Mutational analysis of a minibinder against a Fusarium integral membrane protein

The target was an integral membrane protein from Fusarium, possibly a single domain of it.

Target sequence: MSFIYVNRAAHVASLLPALFGINLLTRPEATLESFQYTVPKDPEARSLVSGLARIYGSRNVVISFLLFNISLSGNRKLMSYGFLGAIGMALTDGFVAKAVIGDGQWQHWGFVPIVVGLLIGINYTS

Starting binder sequence: SLAEEVKRVLRSAKDLSPNQRQFEAFLERAVDYIFEDDEDPDPEDARFVVPLVAGLHPPFLPGQPSTAREILRLVQ

A model of the two together, with the target as the first chain:
């Protein structure tokens, strides 16, 4: 089984946080609502929530940039640590969604099995 | 080609929000990138990688579980 397809899949997966991040930066309220969060109607609270969503989005872009560069190196050990970090992010986001909304955790946790499959491919392909 | 078949299934998804359409377009580009040099990749490679691509379609595409299922059928 060929590492090249797994490595390219890793490049693609590493860019996915940037797509969410760009959506949070450009459409913060709509993106939060797509995650099932309720944006407050109070203008001061709404401004704060929108600002925090943009900051959250910028971190997604930064993490994606770092993961993408790690994946381009082809260094399997670094790639594995990077994607374990991505699993930690997905788990955290799901727990936060469940704690705050009582729902929506699977929008985040659904990625965990896929990244686990990617980790298996990174470590067991030639 | 397998890549064109996967993209055809992705394009069949209906009633996508703007964010969902963006992610669908991203996955189409991803499929081209992953298989760009291989019209017919080895079945073992396809059976491992295609499920990862199917799983990368966003979970917030509710009502599109048939899309992932149909993609998986391409490598069975």

All structures and binding effects were computed with a model rather than measured.

The first variant combined I34E and F48V. In the starting binder, I34 in helix 2 packed against target R8, A9 and V12 and made a backbone hydrogen bond to R8, while F48 in helix 3 contacted target M1, V6 and G121. This variant was predicted to lose much of its affinity, and the starting design remained the running best. No reliable bound structure emerged. A charge beside nonpolar target residues, a smaller side chain at position 48, or both may have been responsible.

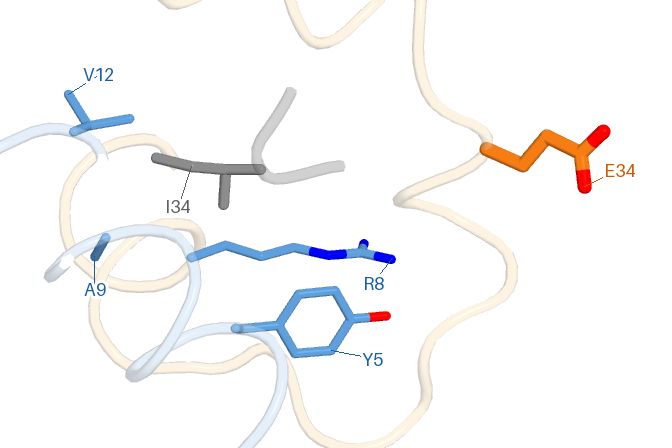
I34E overlaid on the earlier pose, with the old side chain in gray, the new one in orange and target Y5, R8, A9 and V12 in blue. In every panel, a dashed line is a polar contact in that particular model; the text counts only contacts that most of the models share.

F35A and F48L changed two aromatic residues: F35 in helix 2, which rested on target Y5, and F48, which lay against target M1, V6 and G121. The variant was expected to bind far less strongly and was dropped. The model could not place it with confidence. Lost ring packing was a plausible cause, although the effects of the two mutations could not be separated.

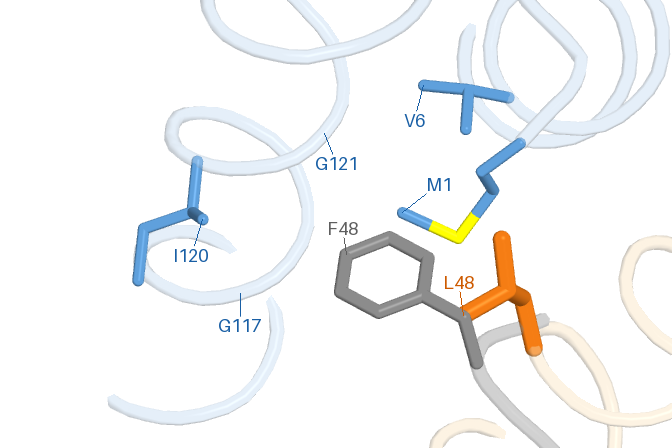
F48L overlaid on the earlier pose, near target M1, V6 and G121.

P41S and D45L were tested together. Loop residue P41 packed on target Y5, and D45 in helix 3 touched target M1, S2 and Y5 and hydrogen-bonded to the S2 backbone. Evaluation against the target predicted a large loss in affinity, so neither was kept. S41 made no stable contact, and L45 retained only Y5. Binder Y33 gained target V12, but V49 lost target Y5 and L52 lost target L118. Leucine's side chain cannot hydrogen-bond, and the pair probably loosened the hold on the target's N-terminal end.

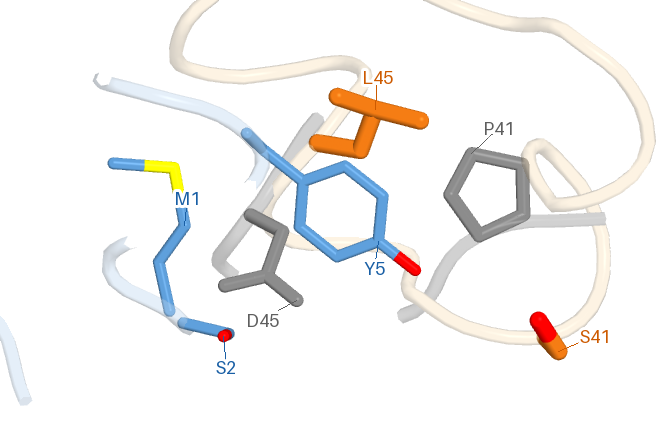
D45L and P41S beside target M1, S2 and Y5.

The next variant carried I34F, at the contact with target R8, A9 and V12, and F60I, at a helix 3 position that packed on target F20. It was predicted to lose affinity heavily and was discarded. Its placement on the target was uncertain. A ring may have been too bulky at position 34, or β-branched isoleucine may have suited position 60 poorly.

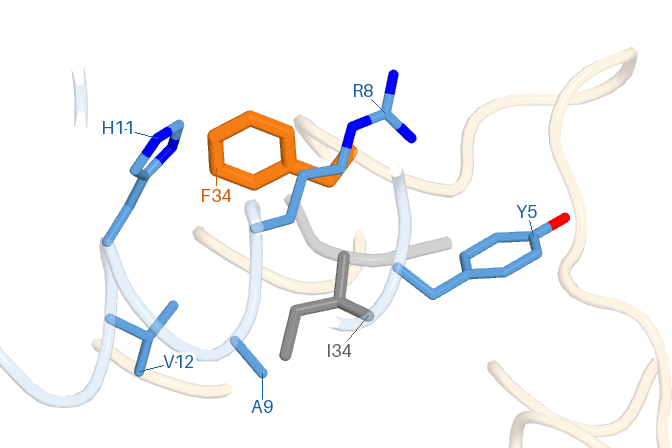
I34F overlaid on the earlier pose, near target R8, A9 and V12.

F48M alone replaced the ring contacting target M1, V6 and G121. The variant was expected to bind about as strongly as the running best, which stayed unchanged. M48 kept M1 and V6 and reached target T125 in place of G121. Binder D45 lost its packing on target M1 and S2, and P59 lost target Q107. A long, flexible, nonpolar side chain could apparently stand in for the ring.

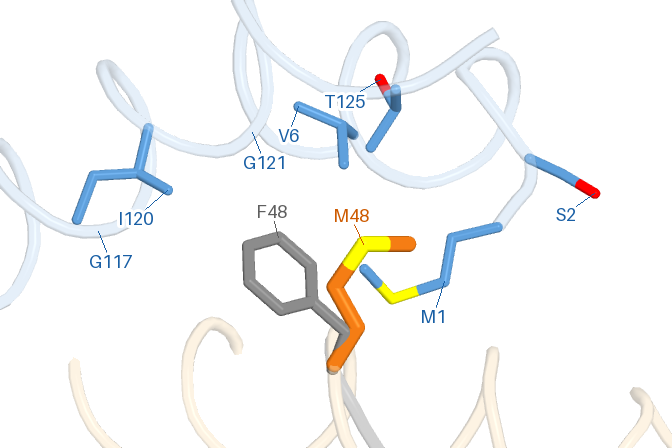
F48M among target M1, V6, G121 and T125.

V49A shortened a helix 3 residue that packed on target Y5. The calculation indicated a large loss in affinity, and the mutation was rejected. No dependable complex was obtained. As the only change, it showed that this small side chain mattered in the model, perhaps by filling space beside Y5 or by supporting the binder's fold.

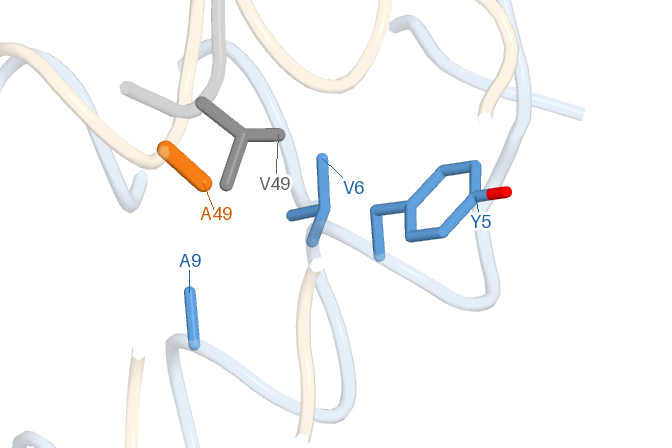
V49A overlaid on the earlier pose, near target Y5, V6 and A9.

V9T was paired with F60L. Binder V9 in helix 1 had no stable target contact, and F60 touched target F20. This variant was predicted to gain affinity and became the running best, carrying both mutations forward. T9 remained away from the target, whereas L60 packed on target L16, F20 and F111. Elsewhere, binder F23 lost target L16, L52 lost L118 and P59 lost Q107. Leucine may have fitted between these nonpolar residues better than a flat ring, although an indirect contribution from V9T was not excluded.

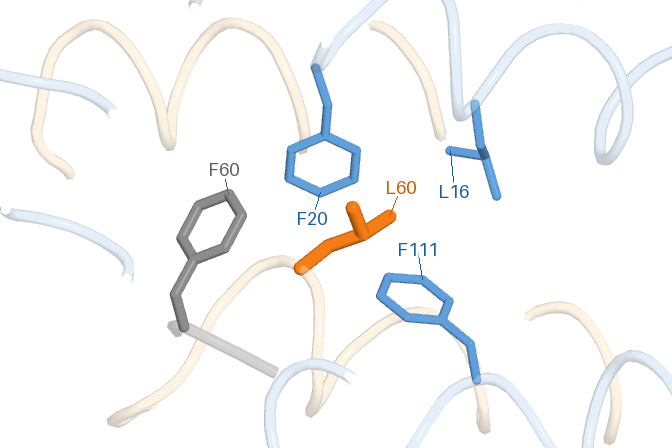
F60L beside target L16, F20 and F111, with the old binder overlaid on the new pose.

L52F enlarged a helix 3 residue that contacted target I114 and G117. The variant was expected to bind more strongly and replaced the running best. F52 kept I114 and reached target A9, V12 and A13, bridging two helical stretches of the target. Binder F48 exchanged target G121 for A9 and L118, P59 gained target G110, and F35 largely withdrew from target Y5. The ring probably filled a nonpolar hollow left by the target's small alanines.

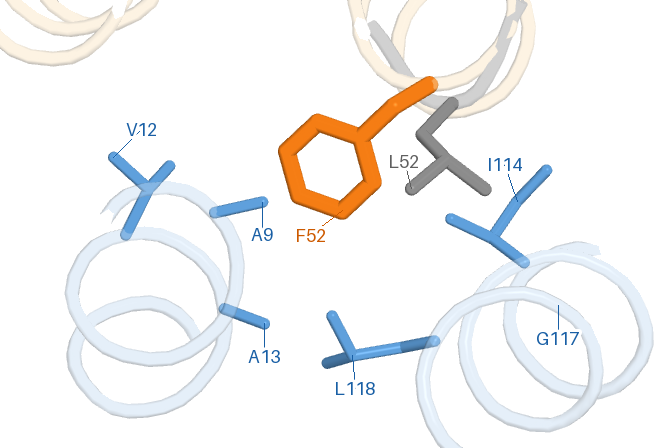
L52F among target A9, V12, A13 and I114.

F35L changed a residue that by then only grazed target Y5 and R8. The model predicted a large loss in affinity, and F35 was retained. The variant had no well-defined bound position. Such faint contacts did not explain the result, so the ring may instead have helped to hold the binder in shape.

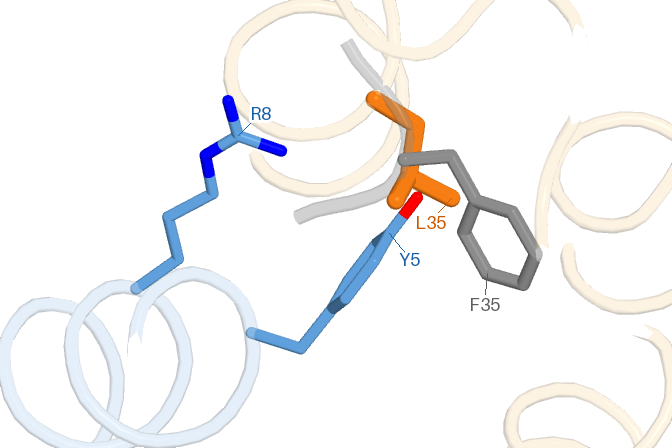
F35L overlaid on the earlier pose, near target Y5 and R8.

N19H and F26I both lay in helix 2, where N19 hydrogen-bonded to target R27 and F26 spread across target V12, L15, L16 and L19. The variant was predicted to lose affinity and was not kept. H19 lacked the hydrogen bond and only brushed target N23, I26 retained just L19, and binder L60 lost target L16. Either the missing polar contact or the reduced nonpolar coverage could have accounted for the decline.

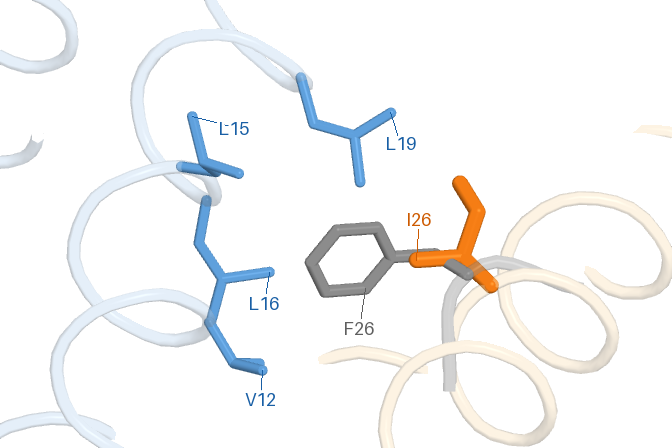
F26I beside target V12, L15, L16 and L19.

N19H was then combined with F35Y, altering the hydrogen-bond partner of target R27 and the ring at the edge of target Y5 and R8. The variant was expected to bind much less strongly, leaving the running best in place. It could not be docked reliably. Histidine may again have missed R27, and the added hydroxyl may have been poorly accommodated at position 35, but neither mutation was tested alone.

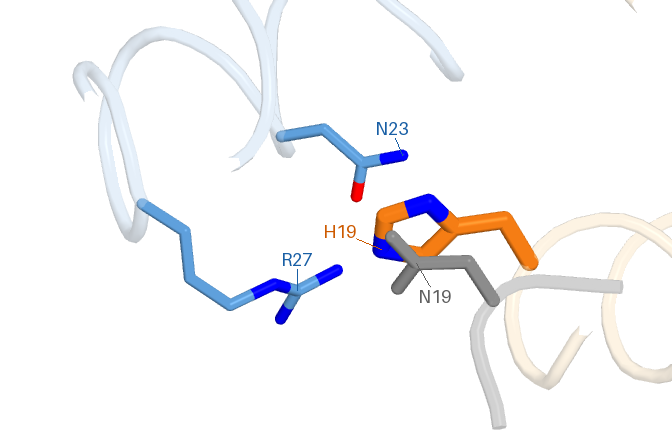
N19H overlaid on the earlier pose, near target N23 and R27.

F26Y added a hydroxyl to the ring lying on target V12, L15, L16 and L19, while L60F restored phenylalanine at the contact with target L16, F20 and F111. Evaluation predicted a large loss in affinity, and both were discarded. No trustworthy complex resulted. The hydroxyl may have been costly on a nonpolar surface, or F60 may have fitted poorly once position 52 was also phenylalanine.

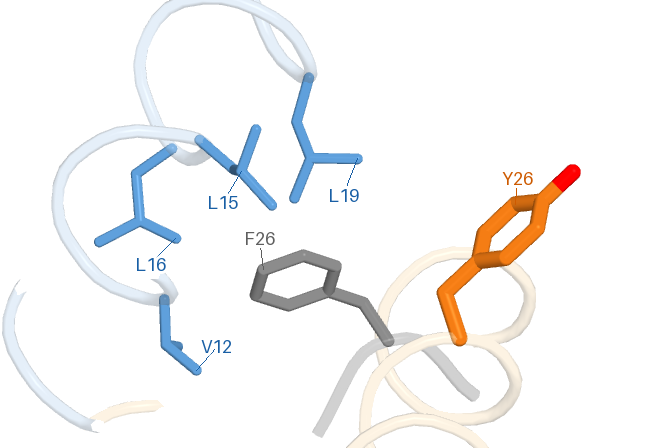
F26Y overlaid on the earlier pose, near target V12, L15, L16 and L19.

I34T was tested with E44K. I34 still contacted target R8, A9 and V12, and E44 in helix 3 packed on target M1 and hydrogen-bonded to its backbone. The variant was predicted to lose much of its affinity and was dropped. Its binding mode was unresolved. Threonine offered less nonpolar surface than isoleucine, and lysine reversed the charge beside the target's N-terminus, so either could have been at fault.

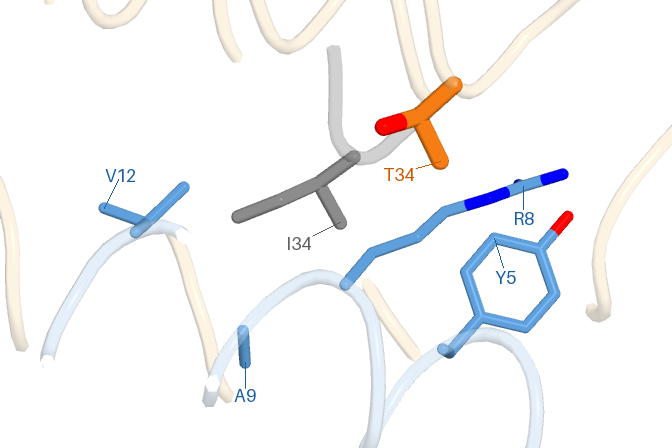
I34T overlaid on the earlier pose, near target R8, A9 and V12.

I34L and P41I changed the residue on target R8, A9 and V12 and the loop proline on target Y5. The variant was expected to bind far less strongly and was not adopted. The model again found no convincing placement. Since leucine matches isoleucine in size and polarity, side-chain shape may have mattered at position 34, or the loop may have needed proline's rigidity.

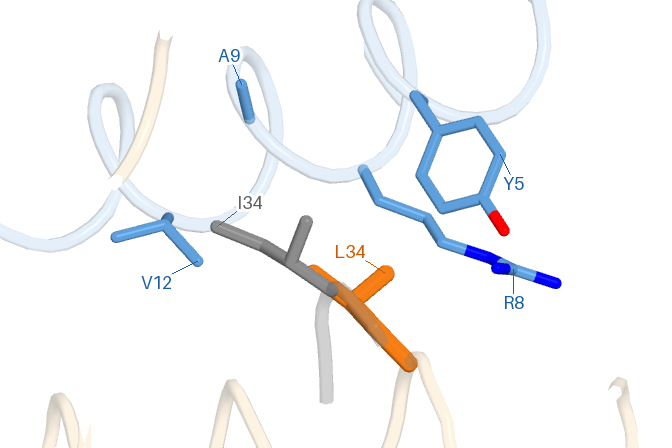
I34L overlaid on the earlier pose, near target Y5, R8, A9 and V12.

F26Y, on target V12, L15, L16 and L19, was next paired with P59N, at a helix 3 position touching target G110 and F111. The calculation indicated essentially no change in affinity, and the running best stood. Both new residues preserved the earlier packing and added hydrogen bonds to the target backbone, Y26 to V12 and N59 to G110. These bonds may only have repaid the cost of removing water from the polar groups. Tyrosine was tolerated here, which suggested that the earlier loss with F26Y and L60F arose from L60F or from that combination.

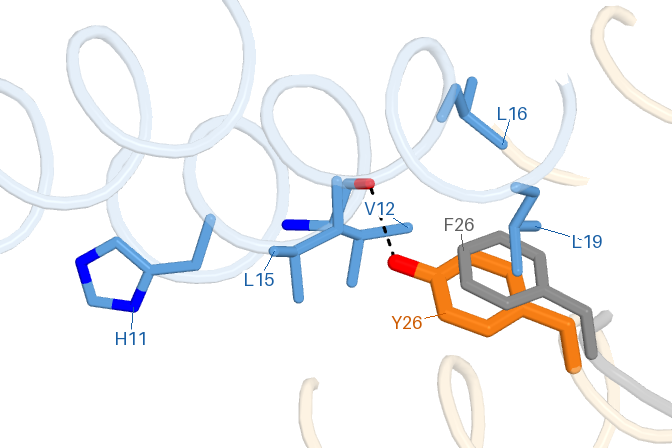
F26Y beside target V12, L15, L16 and L19.

H57V and P59L both lay in helix 3, where H57 had no stable target contact and P59 packed on target G110 and F111. The variant was predicted to gain affinity and became the running best. V57 made no steady contact, and L59 touched the same residues as the proline. Binder I34 and F35 gained packing on target Y5, N19 replaced Q22 as the hydrogen-bond partner of target N23, and L60 lost target F111. Leucine may have covered the surface beside G110 better, or either mutation may have shifted the helix; the contacts did not establish which.

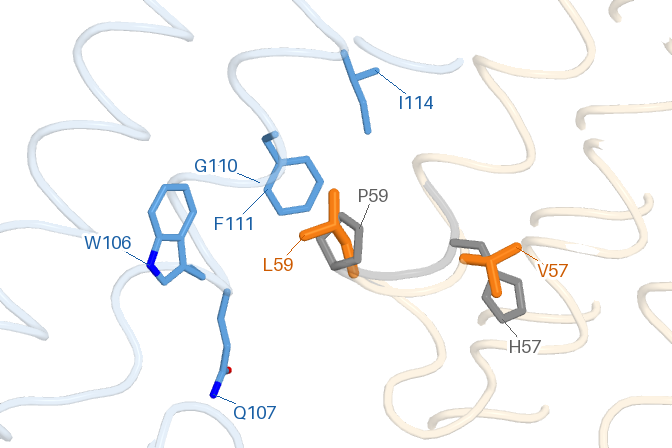
P59L and H57V near target Q107, G110, F111 and I114.

This last variant was the best overall, carrying V9T, L52F, H57V, P59L and F60L. Its interface was modelled with confidence, and it was predicted to bind far more strongly than the starting design.

Final binder sequence: SLAEEVKRTLRSAKDLSPNQRQFEAFLERAVDYIFEDDEDPDPEDARFVVPFVAGLVPLLLPGQPSTAREILRLVQ

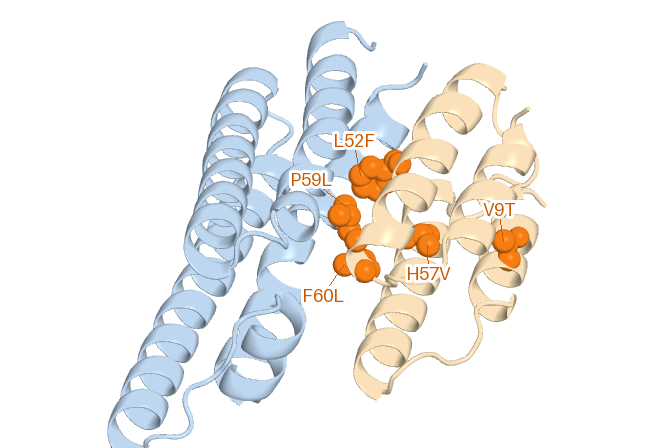
The final complex, with the target in pale blue, the binder in pale orange and the side chains that differ from the start as orange spheres.

Overall, the predictions favored broad nonpolar coverage of the target's helices by binder helices 2 and 3. The clearest preference was for phenylalanine over leucine at position 52, between target A9, V12, A13 and I114. Leucines at 59, on target G110 and F111, and at 60, on target F20, were also favored, although each arrived with a second mutation. Position 26 appeared to need an aromatic ring across target V12, L15, L16 and L19, and position 48 accepted phenylalanine or methionine against target M1 and V6. Polar contacts bordered this surface, linking binder N19 to target N23 and R27, Y33 to H11, E36 to R8, D38 to Y5, and E44 and D45 to M1 and S2.

The predictions also favored leaving the residues around target Y5 and R8 intact. F35L and V49A were each strongly disfavored alone, and every variant that altered I34, P41, E44 or D45 fared much worse, though always with another mutation present. Variants with histidine at 19, or with valine or leucine at 48, were likewise disfavored in combination, and the added hydrogen bonds from positions 26 and 59 together brought no predicted gain.